# Shaping a minibinder against the RNA methyltransferase RlmB

Our target was RlmB from Bacteroidota, an enzyme that methylates the ribose of a guanosine in 23S ribosomal RNA. The site was a surface where loops run beside the edge of a β-sheet and a neighbouring helix.

Target sequence, which may represent one domain of the protein: MPAGDRKLRTHELGRPAPADLHALPRRPVRVLLDDVRSRHNVGSVFRTADAFAIEGITLCGFTPLPPHREIEKTALGATATVPWDHAPEAVAAVRQLQARGYRVLAVEQTLQATPLTDLAHPPGGPLALVFGNELHGVGDAVIEACDGCLSIPQQGAKHSLNVSVCAGVVLWWFAGR

Starting binder, 66 residues: DAELSEADRELARRYKEWLEEQGVDVSDPEAIMRFIDRLPDPGERREDRRLKKAEMRRRIRELLAQ

Predicted starting complex, target first:
């Protein structure tokens, strides 16, 4: 450890008291998980959403739901602090958010995807971000329903990032800065 | 049902499997509806929450009526 430096203790992190959680402002940024299958990834997204005060998470299609031991292992209590709901069909969830004024962007490596770094932060209005299946990404019908795609610029590897890592980068861009 | 698309029939089959993964007895339609009713619905207003839940129940009944 460098001289004069130390790790912060848990009580020094400025965390809100439980009674104050509902009073904290949340960024108008939402997450949709489109058939994300790993419980570890679901829990990790919850933890990230809590860290950046994300408005809420919609668990679409066949995405596993809390409570589950494997989700809670990575969520570390965030399933109790981050609002969430379920949508049987991701396309319907996208359309409902659009009707409520959200711009809905799929996080996908597509030919016409906007690089993340070209997008405004904070966003100009309510924003929803769709993250997809670990194997197949965001479903084609879901992409077609969205207002567009965004990608994380990458200089080295051509392979996609793990979905929970991807969520960390994207959510920090819009809500952590 | 001749009105359901092939995509809707596939969705219904996979949704039943998913419900089983969540611990729901898919042979019991009331168990399915109780599971749906227990899901969180953090809608902004009470009426919005009621409408979203009602729409979800109707769609799931439609898909699983096969």
């Amino acid at each position: 450890m460098p001289a004069g430096d130390r790790k912060l203790r848990t009580h020094e992190l400025g965390r809100p008291a439980p009674a104050d959680l509902h009073a904290l402002p949340r960024r108008p940024v939402r997450v949709l998980l489109d058939d994300v299958r790993s419980r570890h990834n679901v829990g990790s997204v919850f933890r990230t959403a809590d860290a950046f005060a994300i408005e809420g998470i919609t668990l679409c299609g066949f995405t596993p739901l809390p409570p589950h031991r494997e989700i809670e292992k990575t969520a570390l209590g965030a399933t109790a602090t981050v609002p969430w709901d379920h949508a049987p069909e991701a396309v319907a969830a996208v359309r409902q958010l659009q009707a409520r004024g959200y711009r809905v962007l799929a996080v996908e490596q597509t030919l016409q995807a906007t690089p993340l770094t070209d997008l405004a932060h904070p966003p100009g209005g309510p924003l929803a971000l769709v993250f997809g299946n670990e194997l197949h990404g965001v479903g084609d019908a879901v992409i077609e329903a969205c207002d567009g795609c965004l990608s994380i610029p990458q200089q080295g590897a051509k392979h996609s990032l793990n979905v929970s890592v991807c969520a960390g980068v994207v959510l920090w861009w819009f809500a952590g800065r | 049902d001749a009105e359901l698309s092939e995509a809707d029939r596939e969705l219904a089959r996979r949704y039943k499997e998913w419900l089983e993964e969540q611990g729901v007895d898919v042979s019991d339609p009331e168990a399915i509806m109780r599971f749906i009713d227990r899901l969180p619905d953090p809608g902004e207003r009470r009426e919005d929450r009621r409408l979203k839940k009602a729409e979800m129940r109707r769609r799931i009944r439609e898909l699983l009526a096969q």

On the target, one loop presented Phe62, Thr63 and Leu65, with Arg37 nearby. A strand ran from Trp84 through Asp85 and His86 to Ala87, followed by Pro88 and Glu89, while Arg100 sat on the helix. The binder approached with three helices and the loop between the second and third.

Every structure and every change in binding that we will see was predicted by computer, and none was measured. At each step a script made substitutions in the best design so far, the incumbent, and the variant was compared with it.

## 1. Tyr15Arg

We began in the binder's first helix with Tyr15Arg. The tyrosine lay against the target's Phe62 and Pro88 and hydrogen-bonded to His86.

The variant was predicted to bind much more weakly, and the starting design stayed. No reliable binding arrangement emerged, so we had no new contacts to inspect. A flexible, charged arginine was probably a poor stand-in for an aromatic ring among these cyclic side chains.

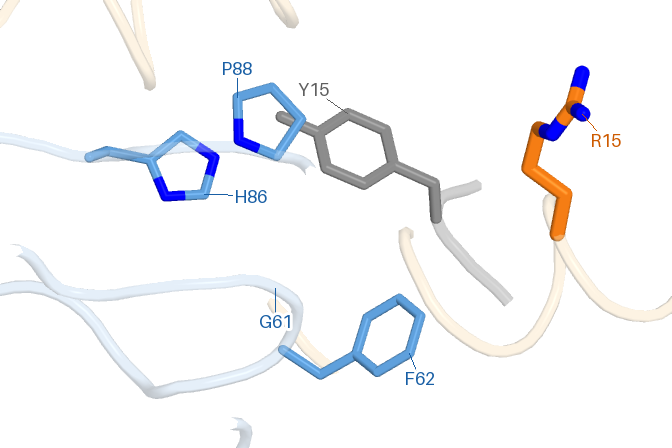
Tyr15Arg laid onto the earlier pose near target Gly61, Phe62, His86 and Pro88, with the old side chain gray, the new one orange and the target's residues blue. The close-ups each come from a single predicted structure, whose polar contacts are dashed; the discussion ignores those that don't recur across predictions.

## 2. Arg59His

Across in the third helix, Arg59His replaced a binder residue that formed a salt bridge with the target's Glu89.

Predicted binding was weaker, so the arginine remained. The variant could not be placed on the target with confidence. Histidine is shorter and mostly uncharged at neutral pH, and it presumably could not sustain the ion pair.

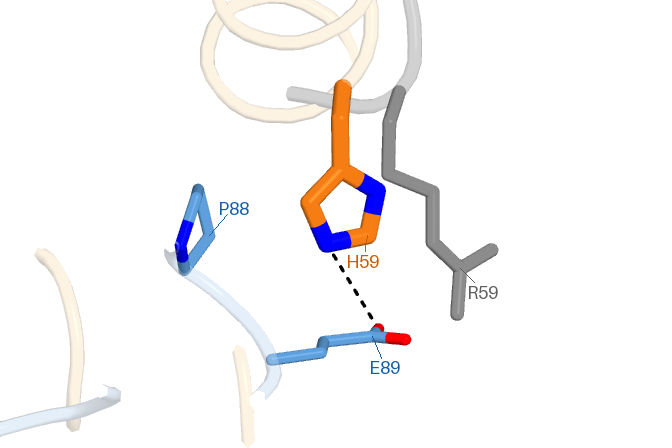
Arg59His beside the target's Pro88 and Glu89.

## 3. Leu39Phe

Leu39Phe enlarged a side chain in the binder's loop, where the leucine rested on the target's His86.

The result was a large predicted loss, and the substitution was dropped. With no trustworthy model of the complex, we could only suspect that a rigid ring was too bulky for the space leucine filled.

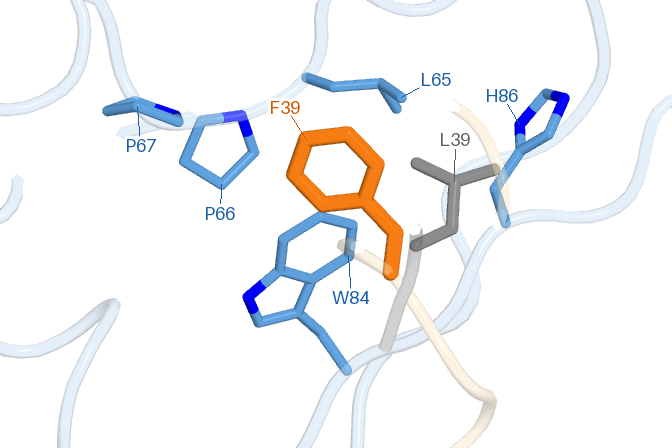
Leu39Phe superposed on the earlier pose, with target Leu65, Pro66, Pro67, Trp84 and His86.

## 4. Arg14Met/Trp18Leu

Arg14Met/Trp18Leu altered neighbouring turns of the binder's first helix. Arg14 lay against the target's Phe62. Trp18 touched Phe62, Leu65 and His86 and hydrogen-bonded to the backbone of Phe62 and Thr63.

This pair was predicted to bind far more weakly and was not kept. Its position on the target was uncertain. Losing the tryptophan was the natural suspect, since leucine has neither its broad face nor its ring NH, but this step could not separate the two substitutions.

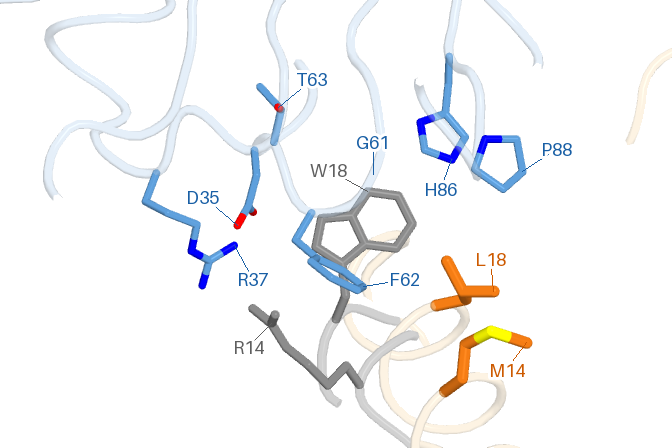
Arg14Met/Trp18Leu overlaid on the earlier pose, among target Asp35, Arg37, Gly61, Phe62, Thr63, His86 and Pro88.

## 5. Met56Phe

Met56Phe changed a residue in the binder's third helix that sat against the target's His86 and Pro88.

The modelled interface improved, and this variant became the incumbent. Phe56 met the same partners, perhaps offering them a flatter, less flexible surface. The first helix also adjusted: Glu21 gained a backbone hydrogen bond with the target's Arg39, Leu11 left Glu89, and Tyr15 let go of His86 and Pro88. The benefit may therefore not have been purely local.

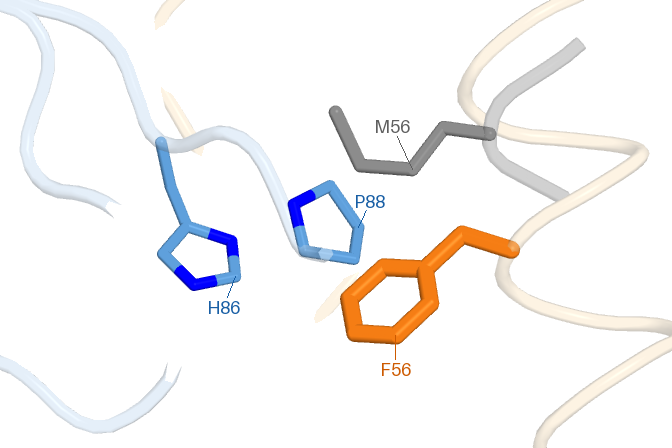
Met56Phe next to the target's His86 and Pro88.

## 6. Tyr15Arg

Tyr15Arg came up again, now in the Phe56 background, where the binder's tyrosine touched only the target's Phe62.

Predicted binding fell sharply, and the incumbent held. Once more there was no dependable model of the bound variant. Since the tyrosine had already given up its bond to His86, its value more likely lay in the ring itself.

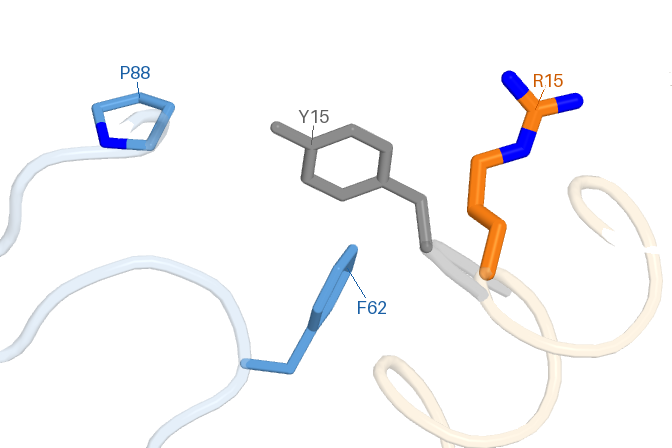
Tyr15Arg placed on the earlier pose, by target Phe62 and Pro88.

## 7. Pro42Leu

In the binder's loop, Pro42Leu replaced a proline that nestled against the target's Pro83, Trp84 and Asp85.

Here we saw a large predicted gain, and Leu42 joined Phe56 in a new incumbent. The leucine kept those neighbours and added a backbone hydrogen bond with Asp85. Elsewhere, the binder's Pro40 settled against Asp85, Leu39 against His86, and Gln22 against Leu65.

Why might that help? Proline lacks a backbone NH and restricts the chain's shape. Leucine supplies the NH and more freedom while remaining hydrophobic, which plausibly let the loop fit the target's strand more closely.

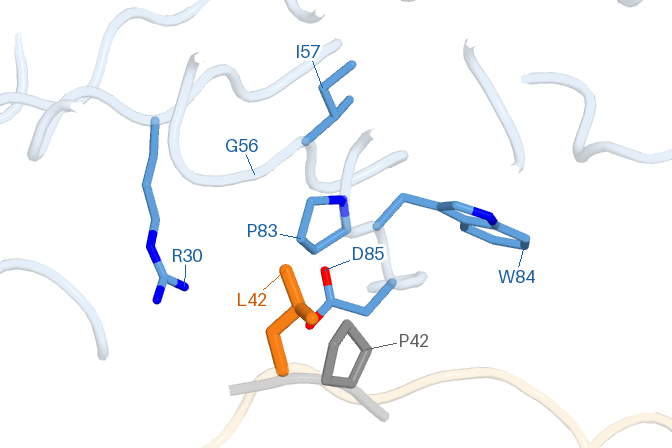
Pro42Leu with target Arg30, Gly56, Ile57, Pro83, Trp84 and Asp85.

## 8. Gln22Glu

Gln22Glu put a negative charge on the binder's first helix. The glutamine leaned on the target's Leu65 and hydrogen-bonded to its backbone.

The variant was predicted to bind much more weakly and was set aside. No convincing bound arrangement was found. A carboxylate beside a hydrophobic residue may be costly if nothing compensates for its charge, though there were no contacts to confirm this.

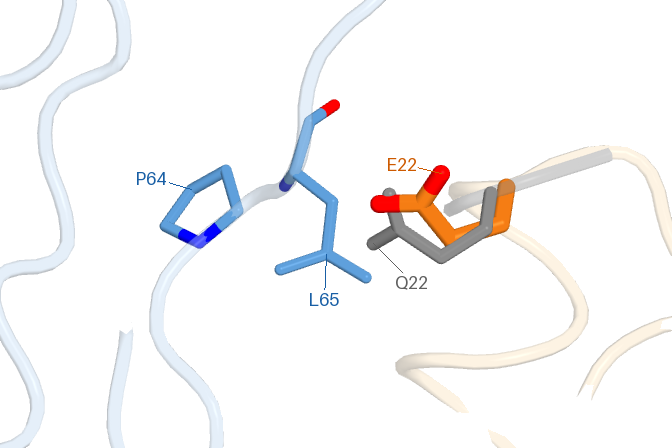
Gln22Glu laid onto the earlier pose, beside target Pro64 and Leu65.

## 9. Tyr15Arg

Tyr15Arg was then tried with both Phe56 and Leu42 in place. The binder's tyrosine still rested on the target's Phe62.

The modelled interface deteriorated markedly, so Tyr15 stayed. This time we could see the arginine, which touched Phe62 and formed a salt bridge with Glu89. Some contacts appeared elsewhere, but the binder's Gln22 left Leu65, and Pro40 lost both its contact with Asp85 and its backbone hydrogen bond with His86. An exposed salt bridge apparently could not repay the loss of the ring and the disturbance along the strand.

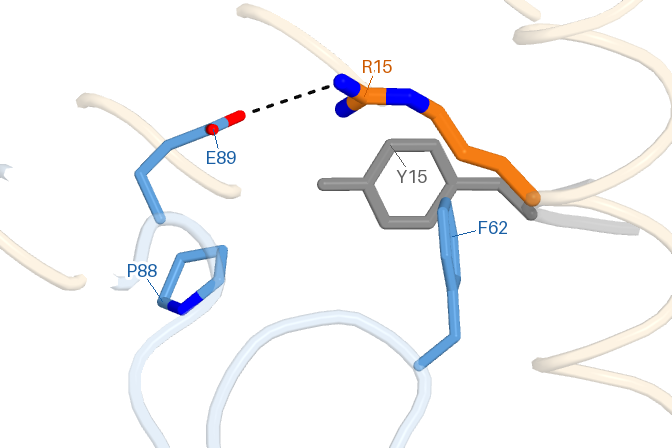
Tyr15Arg with the target's Phe62, Pro88 and Glu89.

## 10. Trp18Leu

Next came Trp18Leu on its own. In the incumbent, this first-helix tryptophan spanned the target's Phe62, Leu65 and His86 and hydrogen-bonded to the backbone of Thr63.

Predicted binding was far weaker, and the tryptophan was retained. Leu18 reached only Leu65. The binder's Tyr15 swung from Phe62 to His86 and Pro88, while Glu21 lost its links to the target's Arg37 and Arg39. The large indole thus seemed to anchor the helix, and its removal may have been enough to explain step 4.

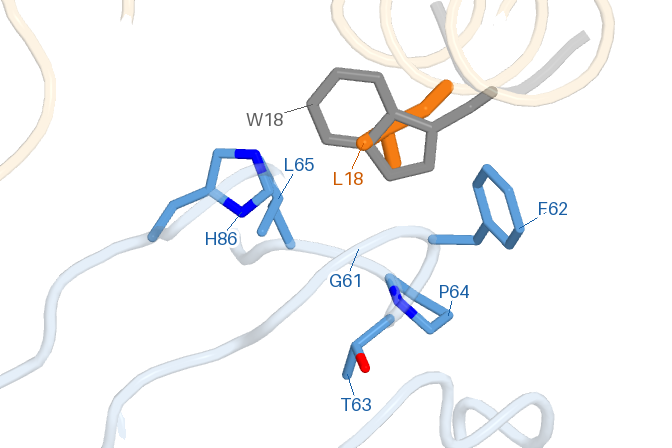
Trp18Leu beside target Gly61, Phe62, Thr63, Pro64, Leu65 and His86.

## 11. Arg14Lys

Arg14Lys exchanged one long, basic side chain for another in the binder's first helix, where the arginine lay against the target's Phe62.

Predicted binding was essentially unchanged, and the incumbent kept its place. Lysine made the same contact, suggesting that arginine's guanidinium group was not specifically needed.

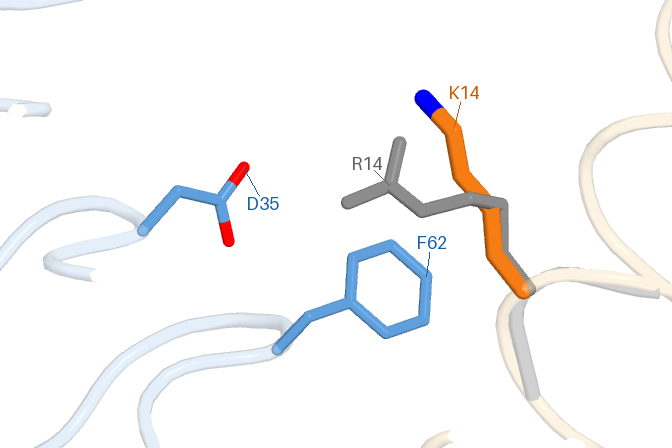
Arg14Lys near the target's Asp35 and Phe62.

## 12. Glu44Gln

Glu44Gln removed a charge from the binder's loop. The glutamate ran alongside the target's Arg100 and formed a salt bridge with it.

There was no appreciable predicted gain or loss, so Glu44 stayed. Glutamine still lay against Arg100, without the ion pair. That bridge seemed to contribute little, as is common where water competes for both charges.

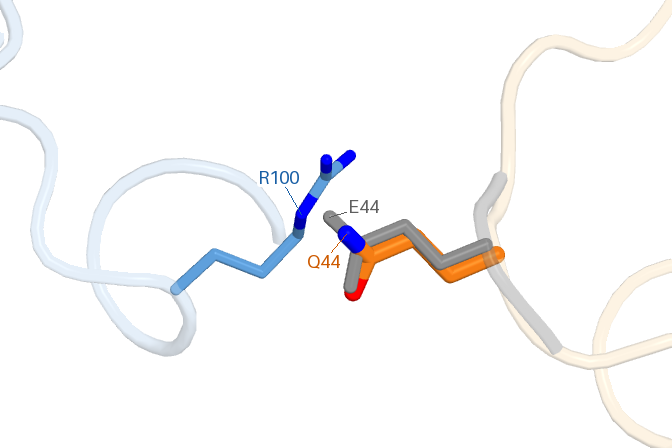
Glu44Gln beside the target's Arg100.

## 13. Pro40Val

Pro40Val changed another residue in the binder's loop. This proline touched the target's Trp84 and Asp85, and its backbone hydrogen-bonded to that of His86.

A large predicted loss followed, and the variant was discarded. Val40 made no lasting contact with the target. The binder's Leu42 also left Pro83, and Gln22 left Leu65, although Leu39 picked up Leu65. Proline probably held this part of the loop in a shape suited to the strand, so the rigidity that seemed a hindrance at position 42 appeared useful here.

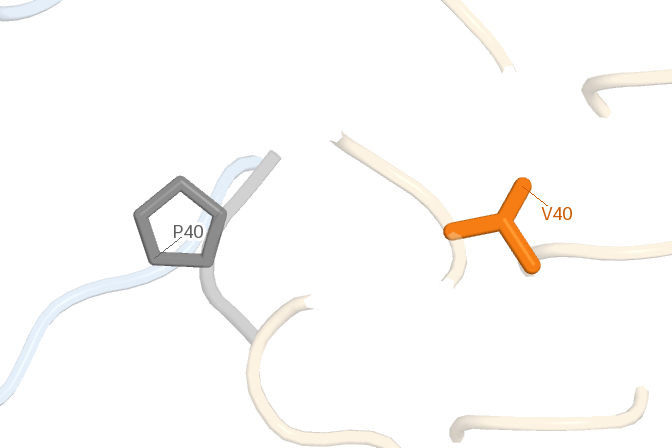
Pro40Val with the earlier binder laid onto the new pose, where no target residue is close enough to be drawn.

## 14. Leu42Pro/Lys52Phe

Leu42Pro/Lys52Phe restored the original proline in the binder's loop and put a ring on its third helix. Leu42 had touched the target's Pro83, Trp84 and Asp85, with a backbone hydrogen bond to Asp85, while Lys52 had hydrogen-bonded to Gln96.

Together they were predicted to bind much more weakly, and neither was kept. Pro42 now lay along Asp85, His86 and Ala87 without that hydrogen bond, and Phe52 rested on Ala92 and Gln96. Step 7 made the proline a likely contributor, but the effect of Phe52 alone remained unknown.

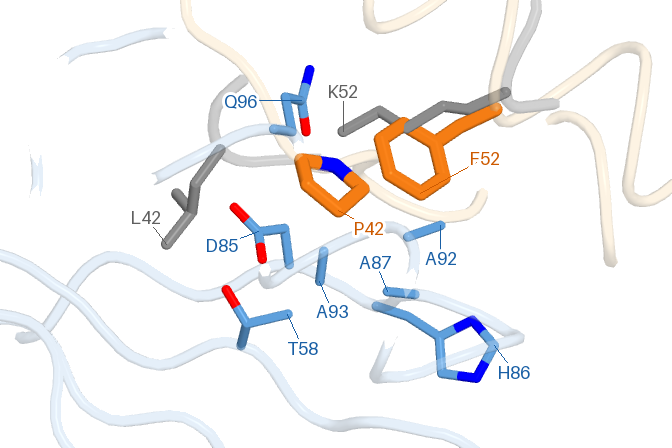
Leu42Pro/Lys52Phe, with the earlier binder laid onto the new pose, near target Thr58, Asp85, His86, Ala87, Ala92, Ala93 and Gln96.

## 15. Glu44Ser/Lys52Ile

Glu44Ser/Lys52Ile replaced two binder residues facing the target's helix: the loop glutamate paired with Arg100, and the third-helix lysine bonded to Gln96.

The modelled interface deteriorated severely, leaving the incumbent in place. Ser44 hydrogen-bonded to Gln96 and Ile52 touched Pro88, so both had changed partners. After step 12, losing the salt bridge seemed an insufficient explanation. The shorter side chain at 44, the loss of Lys52, or both might have been responsible.

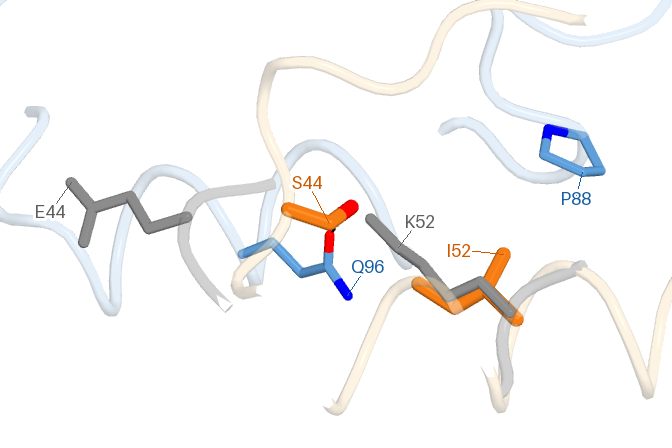
Glu44Ser/Lys52Ile, with the earlier binder superposed on the new pose, by target Pro88 and Gln96.

## 16. Phe35Ala

Phe35Ala removed a ring from the binder's second helix, one that only grazed the target's Leu65.

The variant was predicted to bind far more weakly, and Phe35 was kept. Alanine had no persistent contact with the target. In the first helix, Glu21 traded its salt bridge with Arg37 and its backbone bond with Arg39 for a salt bridge with Arg39, and Gln22 lost its hydrogen bond to Leu65. The ring's faint direct contact hardly explained so large an effect, so it may have been bracing the binder's own helices.

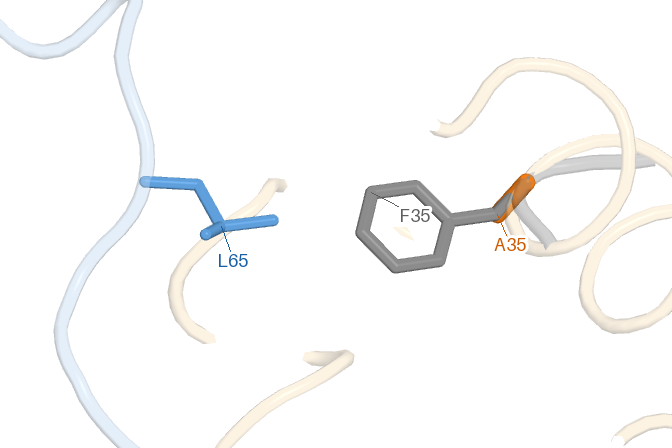
Phe35Ala next to the target's Leu65.

## 17. Gln22Glu/Asp41Met

Gln22Glu/Asp41Met combined changes in the binder's first helix and loop. Gln22 touched the target's Leu65 and hydrogen-bonded to its backbone, while Asp41 sat close to the like charge of the target's Asp85.

Predicted binding was stronger, and the pair entered the incumbent. Glu22 preserved the Leu65 contacts and added a salt bridge with the target's Arg39, while Met41 lay against Pro88. The binder's Leu42 moved off Pro83 and Trp84 toward Thr58 and Ala87, its backbone hydrogen bond switching from Asp85 to His86.

Gln22Glu alone had brought a large predicted loss in this same background, so Asp41Met made the difference between those two variants. It probably relieved repulsion and let the loop reseat. We could not tell whether Glu22 then helped, because Met41 was never tried without it.

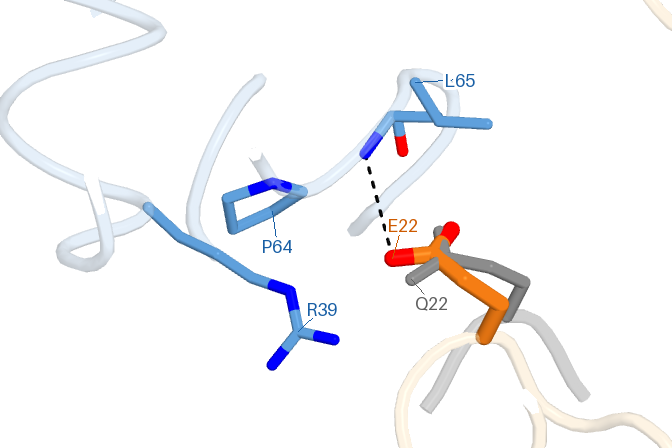
Gln22Glu with the target's Arg39, Pro64 and Leu65.

## What the predictions favor

The best design overall carried Gln22Glu/Asp41Met/Pro42Leu/Met56Phe. It was predicted to bind much more tightly than the start, with a confidently modelled interface.

Final sequence: DAELSEADRELARRYKEWLEEEGVDVSDPEAIMRFIDRLPMLGERREDRRLKKAEFRRRIRELLAQ

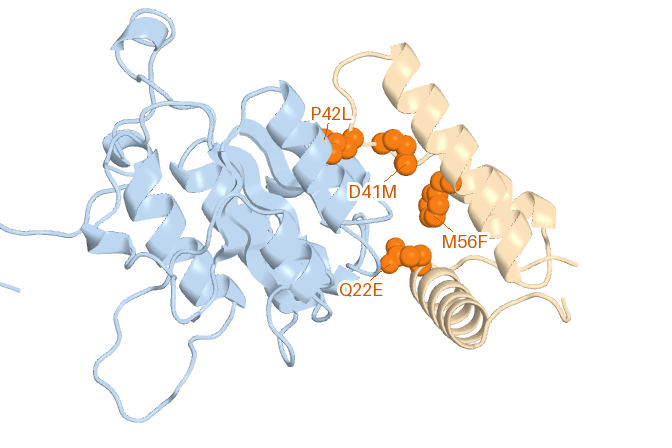
The whole final complex, with the target pale blue, the binder pale orange and the side chains that differ from the start as orange spheres.

Around the target's Phe62 and Leu65, the predictions favored aromatic side chains on the binder: tyrosine at 15, and tryptophan at 18 to span the patch and hydrogen-bond to its backbone. Phenylalanine at 35 appeared to support them. Position 14 accepted either arginine or lysine. At the edge, Glu21 and Glu22 paired with the target's Arg37 and Arg39, although Glu22 was favored only in company with Met41.

Along the target's strand, they favored a hydrophobic binder loop able to make backbone hydrogen bonds with His86: leucine at 39, a rigid proline at 40, methionine at 41 and leucine at 42. Phenylalanine at 56 covered the target's Pro88. The charge at binder position 44 was dispensable, whereas arginine was preferred to histidine at 59 when tested in the starting design.

The predictions argued against shrinking the binder's Trp18 or Phe35, putting arginine at 15, phenylalanine at 39, valine at 40 or proline at 42, and probably against leaving an acid near the target's Asp85. Replacing Lys52 with a hydrophobic residue remained suspect, though it was never tested alone. Overall, close nonpolar packing and a well-seated backbone were favored over extra surface salt bridges.